The target is a peptidoglycan binding-like domain-containing protein from an unclassified Streptomyces.

Target sequence: MKRLLASFAAIATITLSAVATGATPASAAMPVCSSFAGYTDAAGYVTVVPLDAAQSNFCSLQAGNRGESVRALQQTLNGCYYDGVTRLAEDGDFGPATTKALKRAQQMAGVTADGVYGPNTRDAIRWYWSQNWQPRCLRLSAAPQPVR

Starting minibinder sequence: MKKISFEELKKEAEKVYKGSSATKNILAAFKEVVGKDELSLEEFKEAADKVAEEKGQPKLVFLFQLKNIGLLPVFKELLKK

The predicted pose of the binder on its target:
Amino acid sequence: MKRLLASFAAIATITLSAVATGATPASAAMPVCSSFAGYTDAAGYVTVVPLDAAQSNFCSLQAGNRGESVRALQQTLNGCYYDGVTRLAEDGDFGPATTKALKRAQQMAGVTADGVYGPNTRDAIRWYWSQNWQPRCLRLSAAPQPVR
Amino acid sequence: MKKISFEELKKEAEKVYKGSSATKNILAAFKEVVGKDELSLEEFKEAADKVAEEKGQPKLVFLFQLKNIGLLPVFKELLKK
Repeated sequence: MKRLLASFAAIATITLSAVATGATPASAAMPVCSSFAGYTDAAGYVTVVPLDAAQSNFCSLQAGNRGESVRALQQTLNGCYYDGVTRLAEDGDFGPATTKALKRAQQMAGVTADGVYGPNTRDAIRWYWSQNWQPRCLRLSAAPQPVR
Repeated sequence: MKKISFEELKKEAEKVYKGSSATKNILAAFKEVVGKDELSLEEFKEAADKVAEEKGQPKLVFLFQLKNIGLLPVFKELLKK
């Protein structure tokens, strides 16, 4: 006749009561873009994309921001989202005109049109690419393998 | 202020990036706007802005094209001797 299985080892509970009360905010603020870098596809087309001071493209721009990163965004808005009426001055000042143009680009790209540039807008809009004086308006994901 | 010969710049850039049509077209456009035999870095950037303007290119895109095709790096290396 079959069987005896007996297994009980009751060895000490490991209780880990770690209250992670680190000083880190639950949502660290995304850095403001402050520079730019070129992206080059395999065919030799070049565009410029805003970067932060750490050379990351995970950064934001909105009303009140200034600098070459704003100018890079303004150039793409003029090149790919010109409405036939008003060009941005490309002055590196994120003002009401830039906000309006960005909202239009966001609407056309199918993302939230909040007038705030960030990674979702970066990936959704078409960027102004050029090679041999020939422009193309393409999303970053549609061009093969951009580099920083 | 140190200056670089345009012919030396052209020779070195074509040597490094031989076969690139983008390099040839950009050098041809520079030749049209450069009225000098020698350029400082500042004069090179001023010429680049004029080329971008004449070709209807955003200045930042063109500046990065100059970096990408190596024209700007070659210029800077020649400045170092």

All structures and binding outcomes described here are computed predictions, not measurements.

In round 1, the Q57M variant is predicted to engage the target less strongly than the starting design does. Q57 lies in the binder loop preceding helix 4, where it hydrogen-bonds to target S130 and rests against target W133. Methionine is similar in length but lacks the amide, so loss of the hydrogen bond is a plausible cost. The variant cannot be placed reliably on the target, and the starting design remains the incumbent.

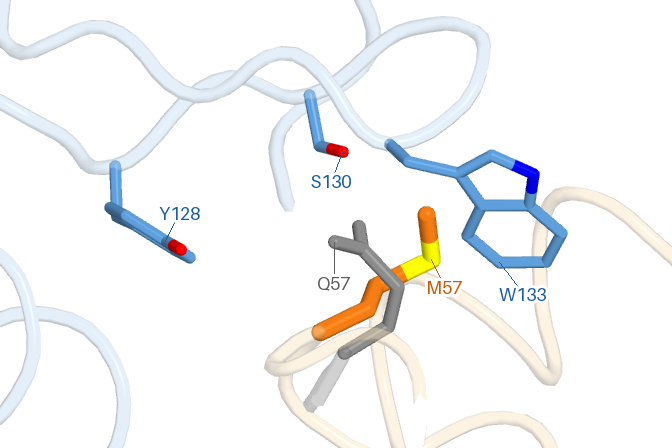
Q57M near target Y128, S130 and W133, with the old side chain in gray, the new one in orange and target residues in blue. Dashes in these pictures mark polar contacts in a single prediction; the text follows the consensus of the predictions, so the two can differ.

Round 2 introduces Q57E/K59Q, and the complex is expected to be more stable. Binder E57 preserves both the bond to target S130 and the contact with W133. In helix 4, K59 only grazes target Q75, whereas Q59 hydrogen-bonds to target R71. Removing a positive charge near an arginine and adding a polar contact could both help, although the two replacements are not separated. Binder A29 loses its packing against target W133, but the pair is carried forward.

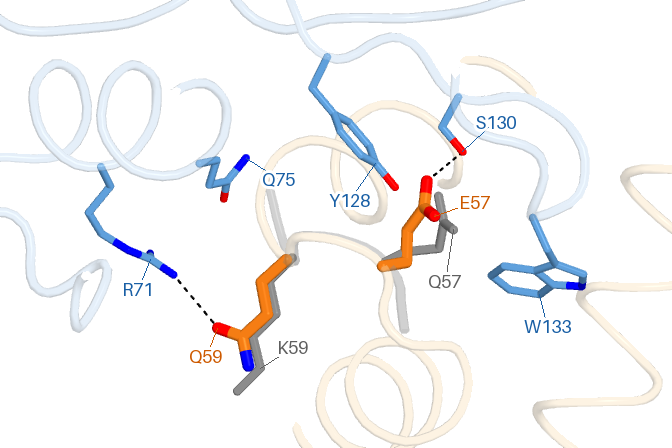
Q57E/K59Q with target R71, Q75, Y128, S130 and W133.

Predicted binding after K10E/N68H, in round 3, is improved. Position 10, in binder helix 1, has no persistent target contact as either residue. In helix 4, N68 only brushes the target strand residues T40 and V46, while H68 packs against both. The broader imidazole ring offers the more visible explanation, but a contribution from the charge reversal at position 10 cannot be excluded. Both replacements enter the incumbent.

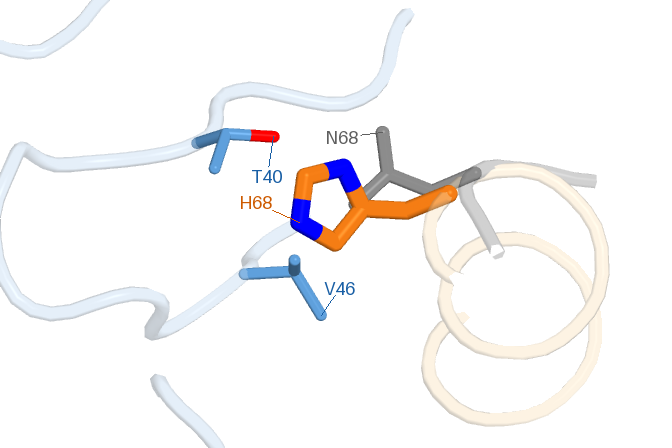
N68H beside target T40 and V46.

In round 4, G19M makes the binder a poorer predicted partner than the incumbent. Neither residue at this loop position contacts the target consistently, yet binder V51 loses its contact with target W133. Glycine permits backbone angles that other residues disfavor, so the effect may be transmitted through the binder's fold. G19 is retained.

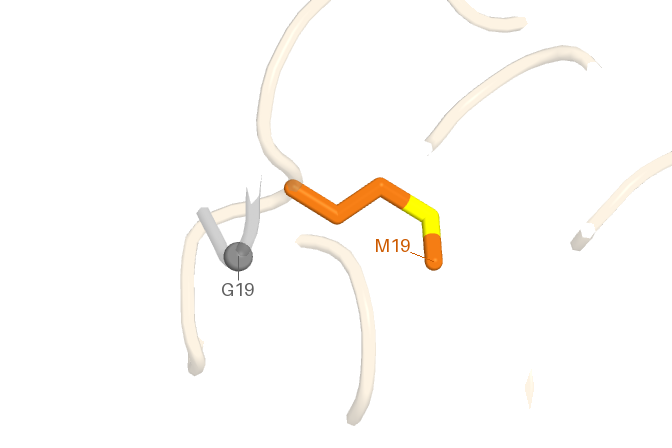
G19M, with the previous binder superposed on the new pose and no target residue near enough to be drawn.

The L60K/F64R variant of round 5 is predicted to engage the target far less strongly than the incumbent does. Both positions lie in binder helix 4: L60 packs against target F36, R71 and A72, and F64 against target G38 and V46. The variant has no dependable pose. Placing positive charges on a largely nonpolar surface bordered by R71 is probably unfavorable, though the penalty cannot be assigned to either replacement. Neither is kept.

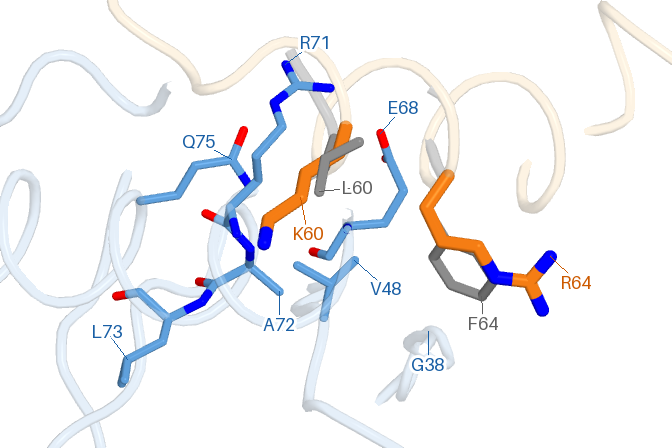
L60K/F64R superposed on the earlier pose, near target G38, V48, E68, R71, A72 and Q75.

With A29W/V51W/H68Y, in round 6, the modelled complex becomes much less stable. In the incumbent, A29 of helix 2 lies at the edge of target W133, V51 of helix 3 packs against that ring, and H68 covers target T40 and V46. Every replacement adds bulk, and the tryptophans in particular may crowd the space that receives W133. No reliable pose is available to check this, and the set is discarded.

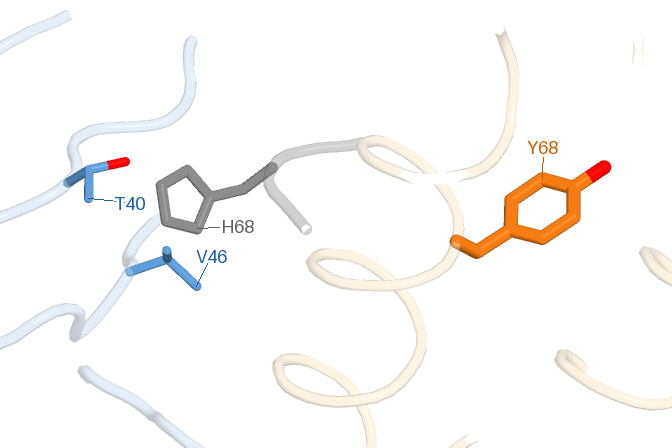
H68Y superposed on the earlier pose, beside target T40 and V46.

Round 7 tests L60F, after which predicted binding is about unchanged. Phenylalanine keeps the leucine's contacts with target F36, R71 and A72, extends to V48, E68 and Q75, and forms a backbone hydrogen bond to Q75. Elsewhere, binder I26 loses contact with target W133, which may offset the gain. The site evidently accommodates a larger hydrophobic residue without a net benefit, and L60 stays.

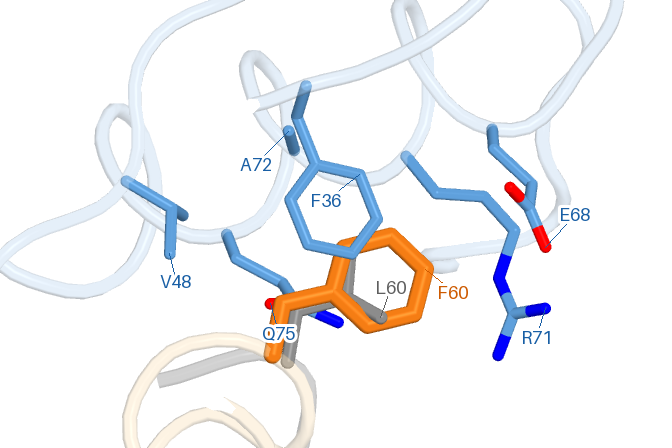
L60F among target F36, V48, E68, R71, A72 and Q75.

Relative to the incumbent, L60V/F64H in round 8 yields a far poorer predicted binder, whose position on the target is uncertain. Valine is shorter than leucine and less favorable in a helix, so it may fail to fill the site formed by target F36, R71 and A72. Histidine simultaneously puts a smaller, more polar ring over target G38 and V46. Their effects are not resolved, and both are dropped.

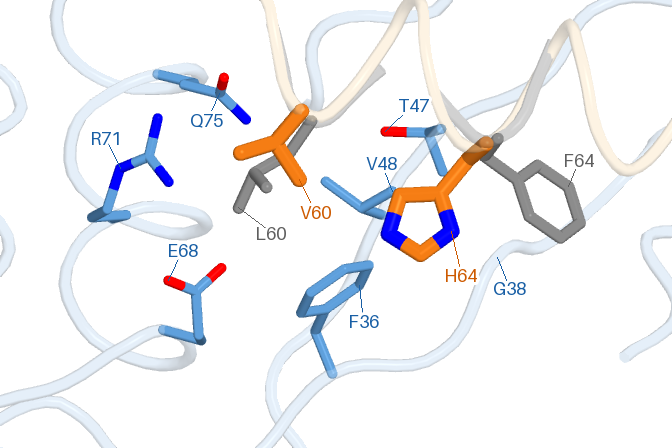
L60V/F64H superposed on the earlier pose, near target F36, G38, V48, E68, R71 and Q75.

In round 9, the I26R/A29L/E57K variant is expected to engage the target much less strongly than the incumbent does. I26 and A29 of binder helix 2 face target W133, the former closely and the latter marginally. Binder E57 also touches W133 and here hydrogen-bonds to target Y128 and S130. Lysine cannot accept hydrogen bonds through its side chain, and the other replacements add charge and bulk beside the tryptophan. Any of these could contribute, but no credible pose emerges, and the incumbent stands.

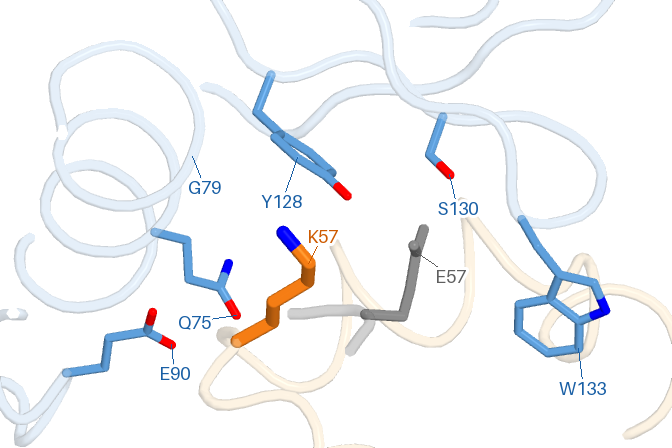
E57K superposed on the earlier pose, near target Q75, Y128, S130 and W133.

When the binder acquires F64E, in round 10, the complex is predicted to be more stable. F64 packs on target G38 and V46, whereas E64 lies against F36, G38 and V48, and binder L60 also gains contact with target V48. No hydrogen bond or salt bridge appears for the glutamate. Its slimmer, flexible side chain may let helix 4 settle more closely on the target strands, although the contacts do not establish a role for its charge. F64E is carried forward.

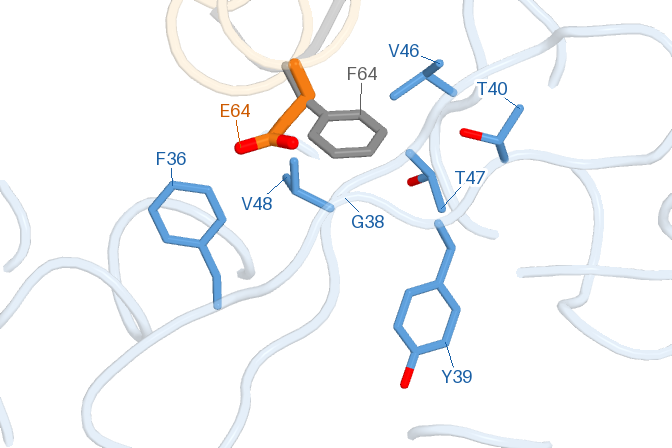
F64E against target F36, G38, V46 and V48.

Computed binding after V34S/I69V/L79V, in round 11, is improved. These positions lie in binder helices 2, 4 and 5, respectively, and none makes a lasting target contact before or after replacement. Each side chain becomes smaller, which could adjust the packing of the helices, but the interface contacts do not explain the result. The whole set joins the incumbent.

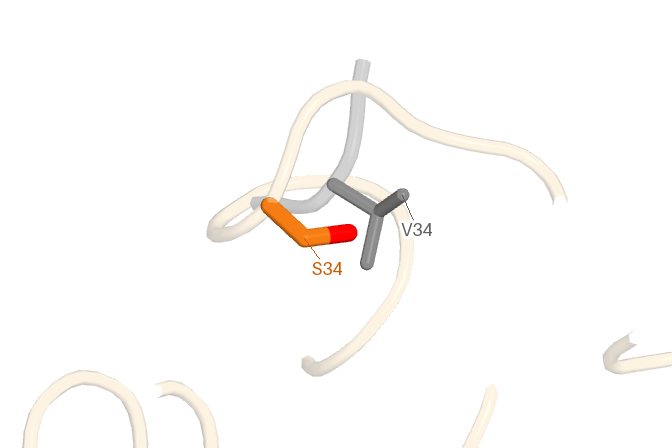
V34S, with no target residue near enough to be drawn.

In round 12, A22V makes the binder a better predicted partner for the target. A22, in helix 2, makes only glancing contact with target N132, while V22 packs against the neighboring Q131. The added methyl groups probably fill space at the rim of the interface. Binder E57 ceases to pack on target W133, so that contact appears dispensable in this setting. A22V is retained.

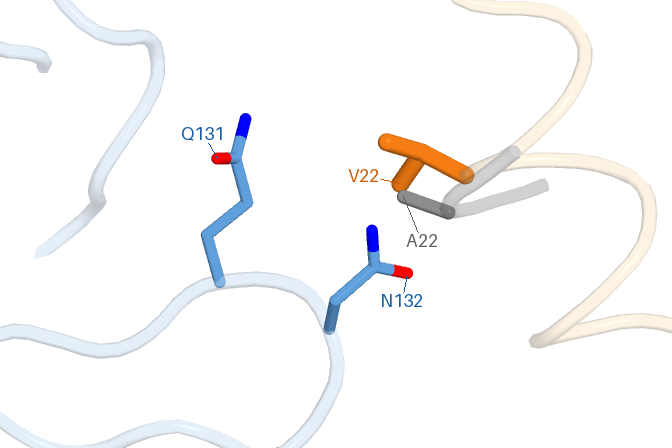
A22V beside target Q131 and N132.

The P58S/L60D/E64I variant of round 13 is predicted to engage the target far less strongly than the incumbent does. The binder's loop residue P58 packs against target Q75 and Y128. L60 now contacts target F36, V48, R71, A72 and Q75, with a backbone hydrogen bond to Q75, and E64 rests on the adjacent strands. Serine gives up the proline's rigid ring, aspartate brings charge into a hydrophobic site, and isoleucine adds branching close to the backbone. The variant has no well-defined pose, the contributions remain entangled, and none is adopted.

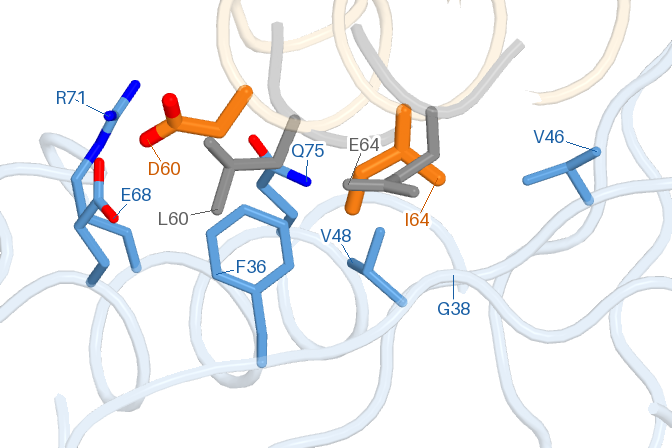
L60D/E64I superposed on the earlier pose, near target F36, G38, V46, V48, R71 and Q75.

Round 14 introduces L60A/E64M, and the complex is expected to be much less stable. Binder M64 reproduces the glutamate's contacts with target F36, G38 and V48. A60 still reaches target F36 and V48 but loses the helical residues R71, A72 and Q75, including the backbone hydrogen bond, and binder I26 separates from target W133. The contacts suggest that alanine is too short to bridge the target's strands and helix, though a cost from M64 remains possible. The incumbent is unchanged.

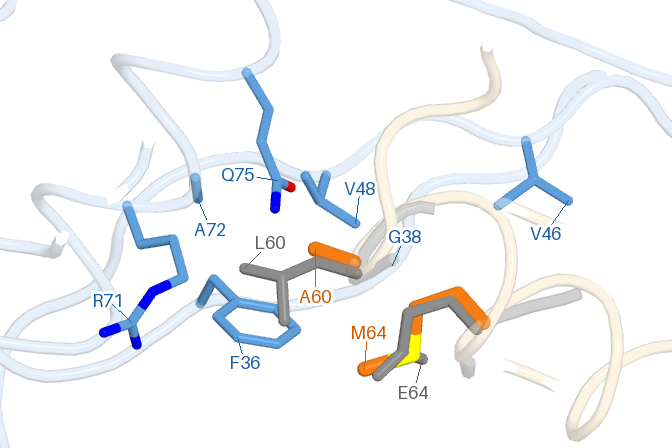
L60A/E64M with target F36, G38, V46, V48, R71, A72 and Q75.

Predicted binding after L60D alone, in round 15, is greatly reduced, and the variant cannot be positioned reliably. This replacement is therefore sufficient for a large loss, without its companions from round 13. Aspartate offers little nonpolar surface to target F36, V48 and A72, and the nearby R71 apparently does not compensate for burying a carboxylate. L60 is kept.

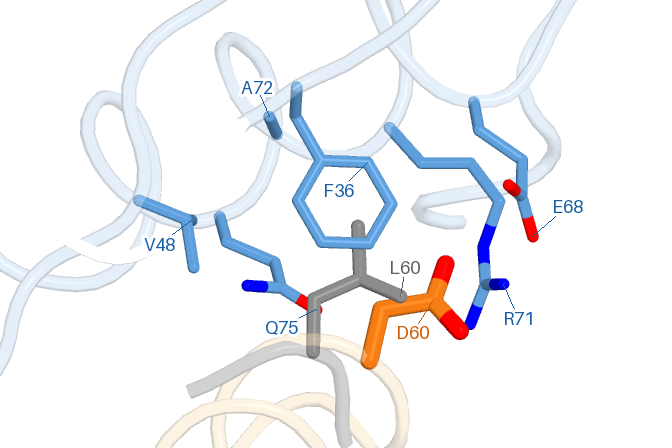
L60D superposed on the earlier pose, among target F36, V48, E68, R71, A72 and Q75.

In round 16, V51M gives a far poorer predicted binder than the incumbent. Methionine still packs on target W133 from helix 3, and binder E57 regains contact with that ring. However, binder N25 loses its hydrogen bond to target N132, I26 loses target W133, and V61 loses target V48. The longer side chain may shift the binder around the tryptophan and so disturb contacts well beyond its own. V51 is retained.

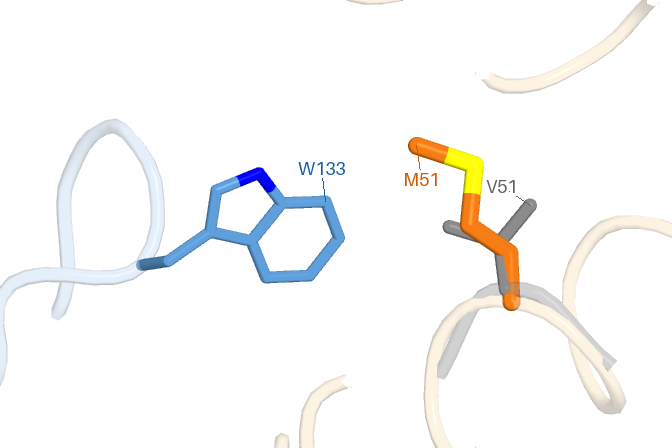
V51M beside target W133.

The E57Y variant of round 17 is predicted to engage the target much less strongly than the incumbent does. Tyrosine maintains a hydrogen bond to target S130 and adds packing on S130 and W133, while binder A29 regains contact with W133. Binder Q65, however, loses its hydrogen bonds to the backbone and side chain of target S130. The bulky ring plausibly disrupts this polar arrangement, showing that a bond from position 57 is not sufficient by itself. E57 stays.

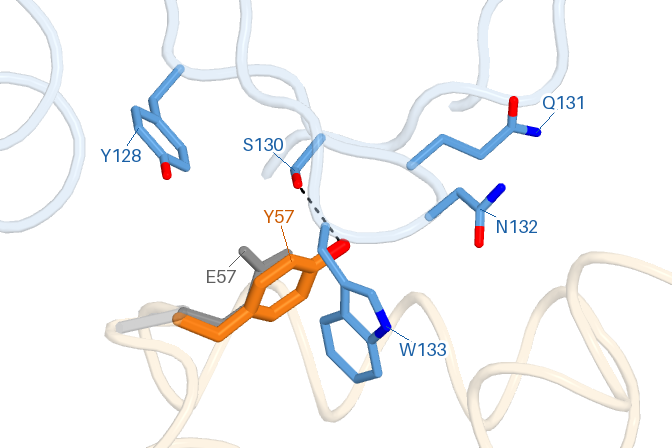
E57Y with target Y128, S130, Q131, N132 and W133.

The best design overall is the incumbent established in round 12, carrying K10E/A22V/V34S/Q57E/K59Q/F64E/N68H/I69V/L79V. It is predicted to bind far better than the starting design, with a confidently modelled interface.

Final sequence: MKKISFEELEKEAEKVYKGSSVTKNILAAFKEVSGKDELSLEEFKEAADKVAEEKGEPQLVFLEQLKHVGLLPVFKELVKK

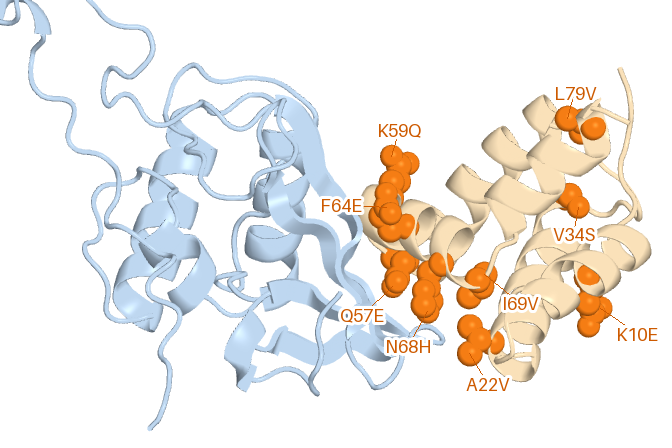
The final complex, with the target in pale blue, the binder in pale orange and side chains that differ from the start as orange spheres.

For this target, the predictions favor a binder that lays helix 4 along the target's strands and adjoining helix while also cradling target W133. Binder position 60 calls for a sizeable hydrophobic side chain, leucine or phenylalanine, spanning target F36, V48, R71 and A72. Every variant with a small or charged residue there fares far worse, although only aspartate is tested alone. Further along the helix, V61 meets target V48, glutamate is preferred to phenylalanine at position 64, and H68 covers target T40 and V46. Target W133 is held by binder I26, V51, K55 and F62, and enlarging V51 is disfavored.

Around this packing, the favored design places hydrogen-bonding side chains at binder E57 and Q65 for target S130, N25 for target N132, and Q59 for target R71. Binder P58 rests against target Q75 and Y128, and the compact V22 against Q131. The predictions argue against methionine or tyrosine at position 57, methionine in place of the loop glycine at 19, and paired positive charges at 60 and 64. They also disfavor added bulk that gains local contacts at the expense of the surrounding hydrogen bonds and packing.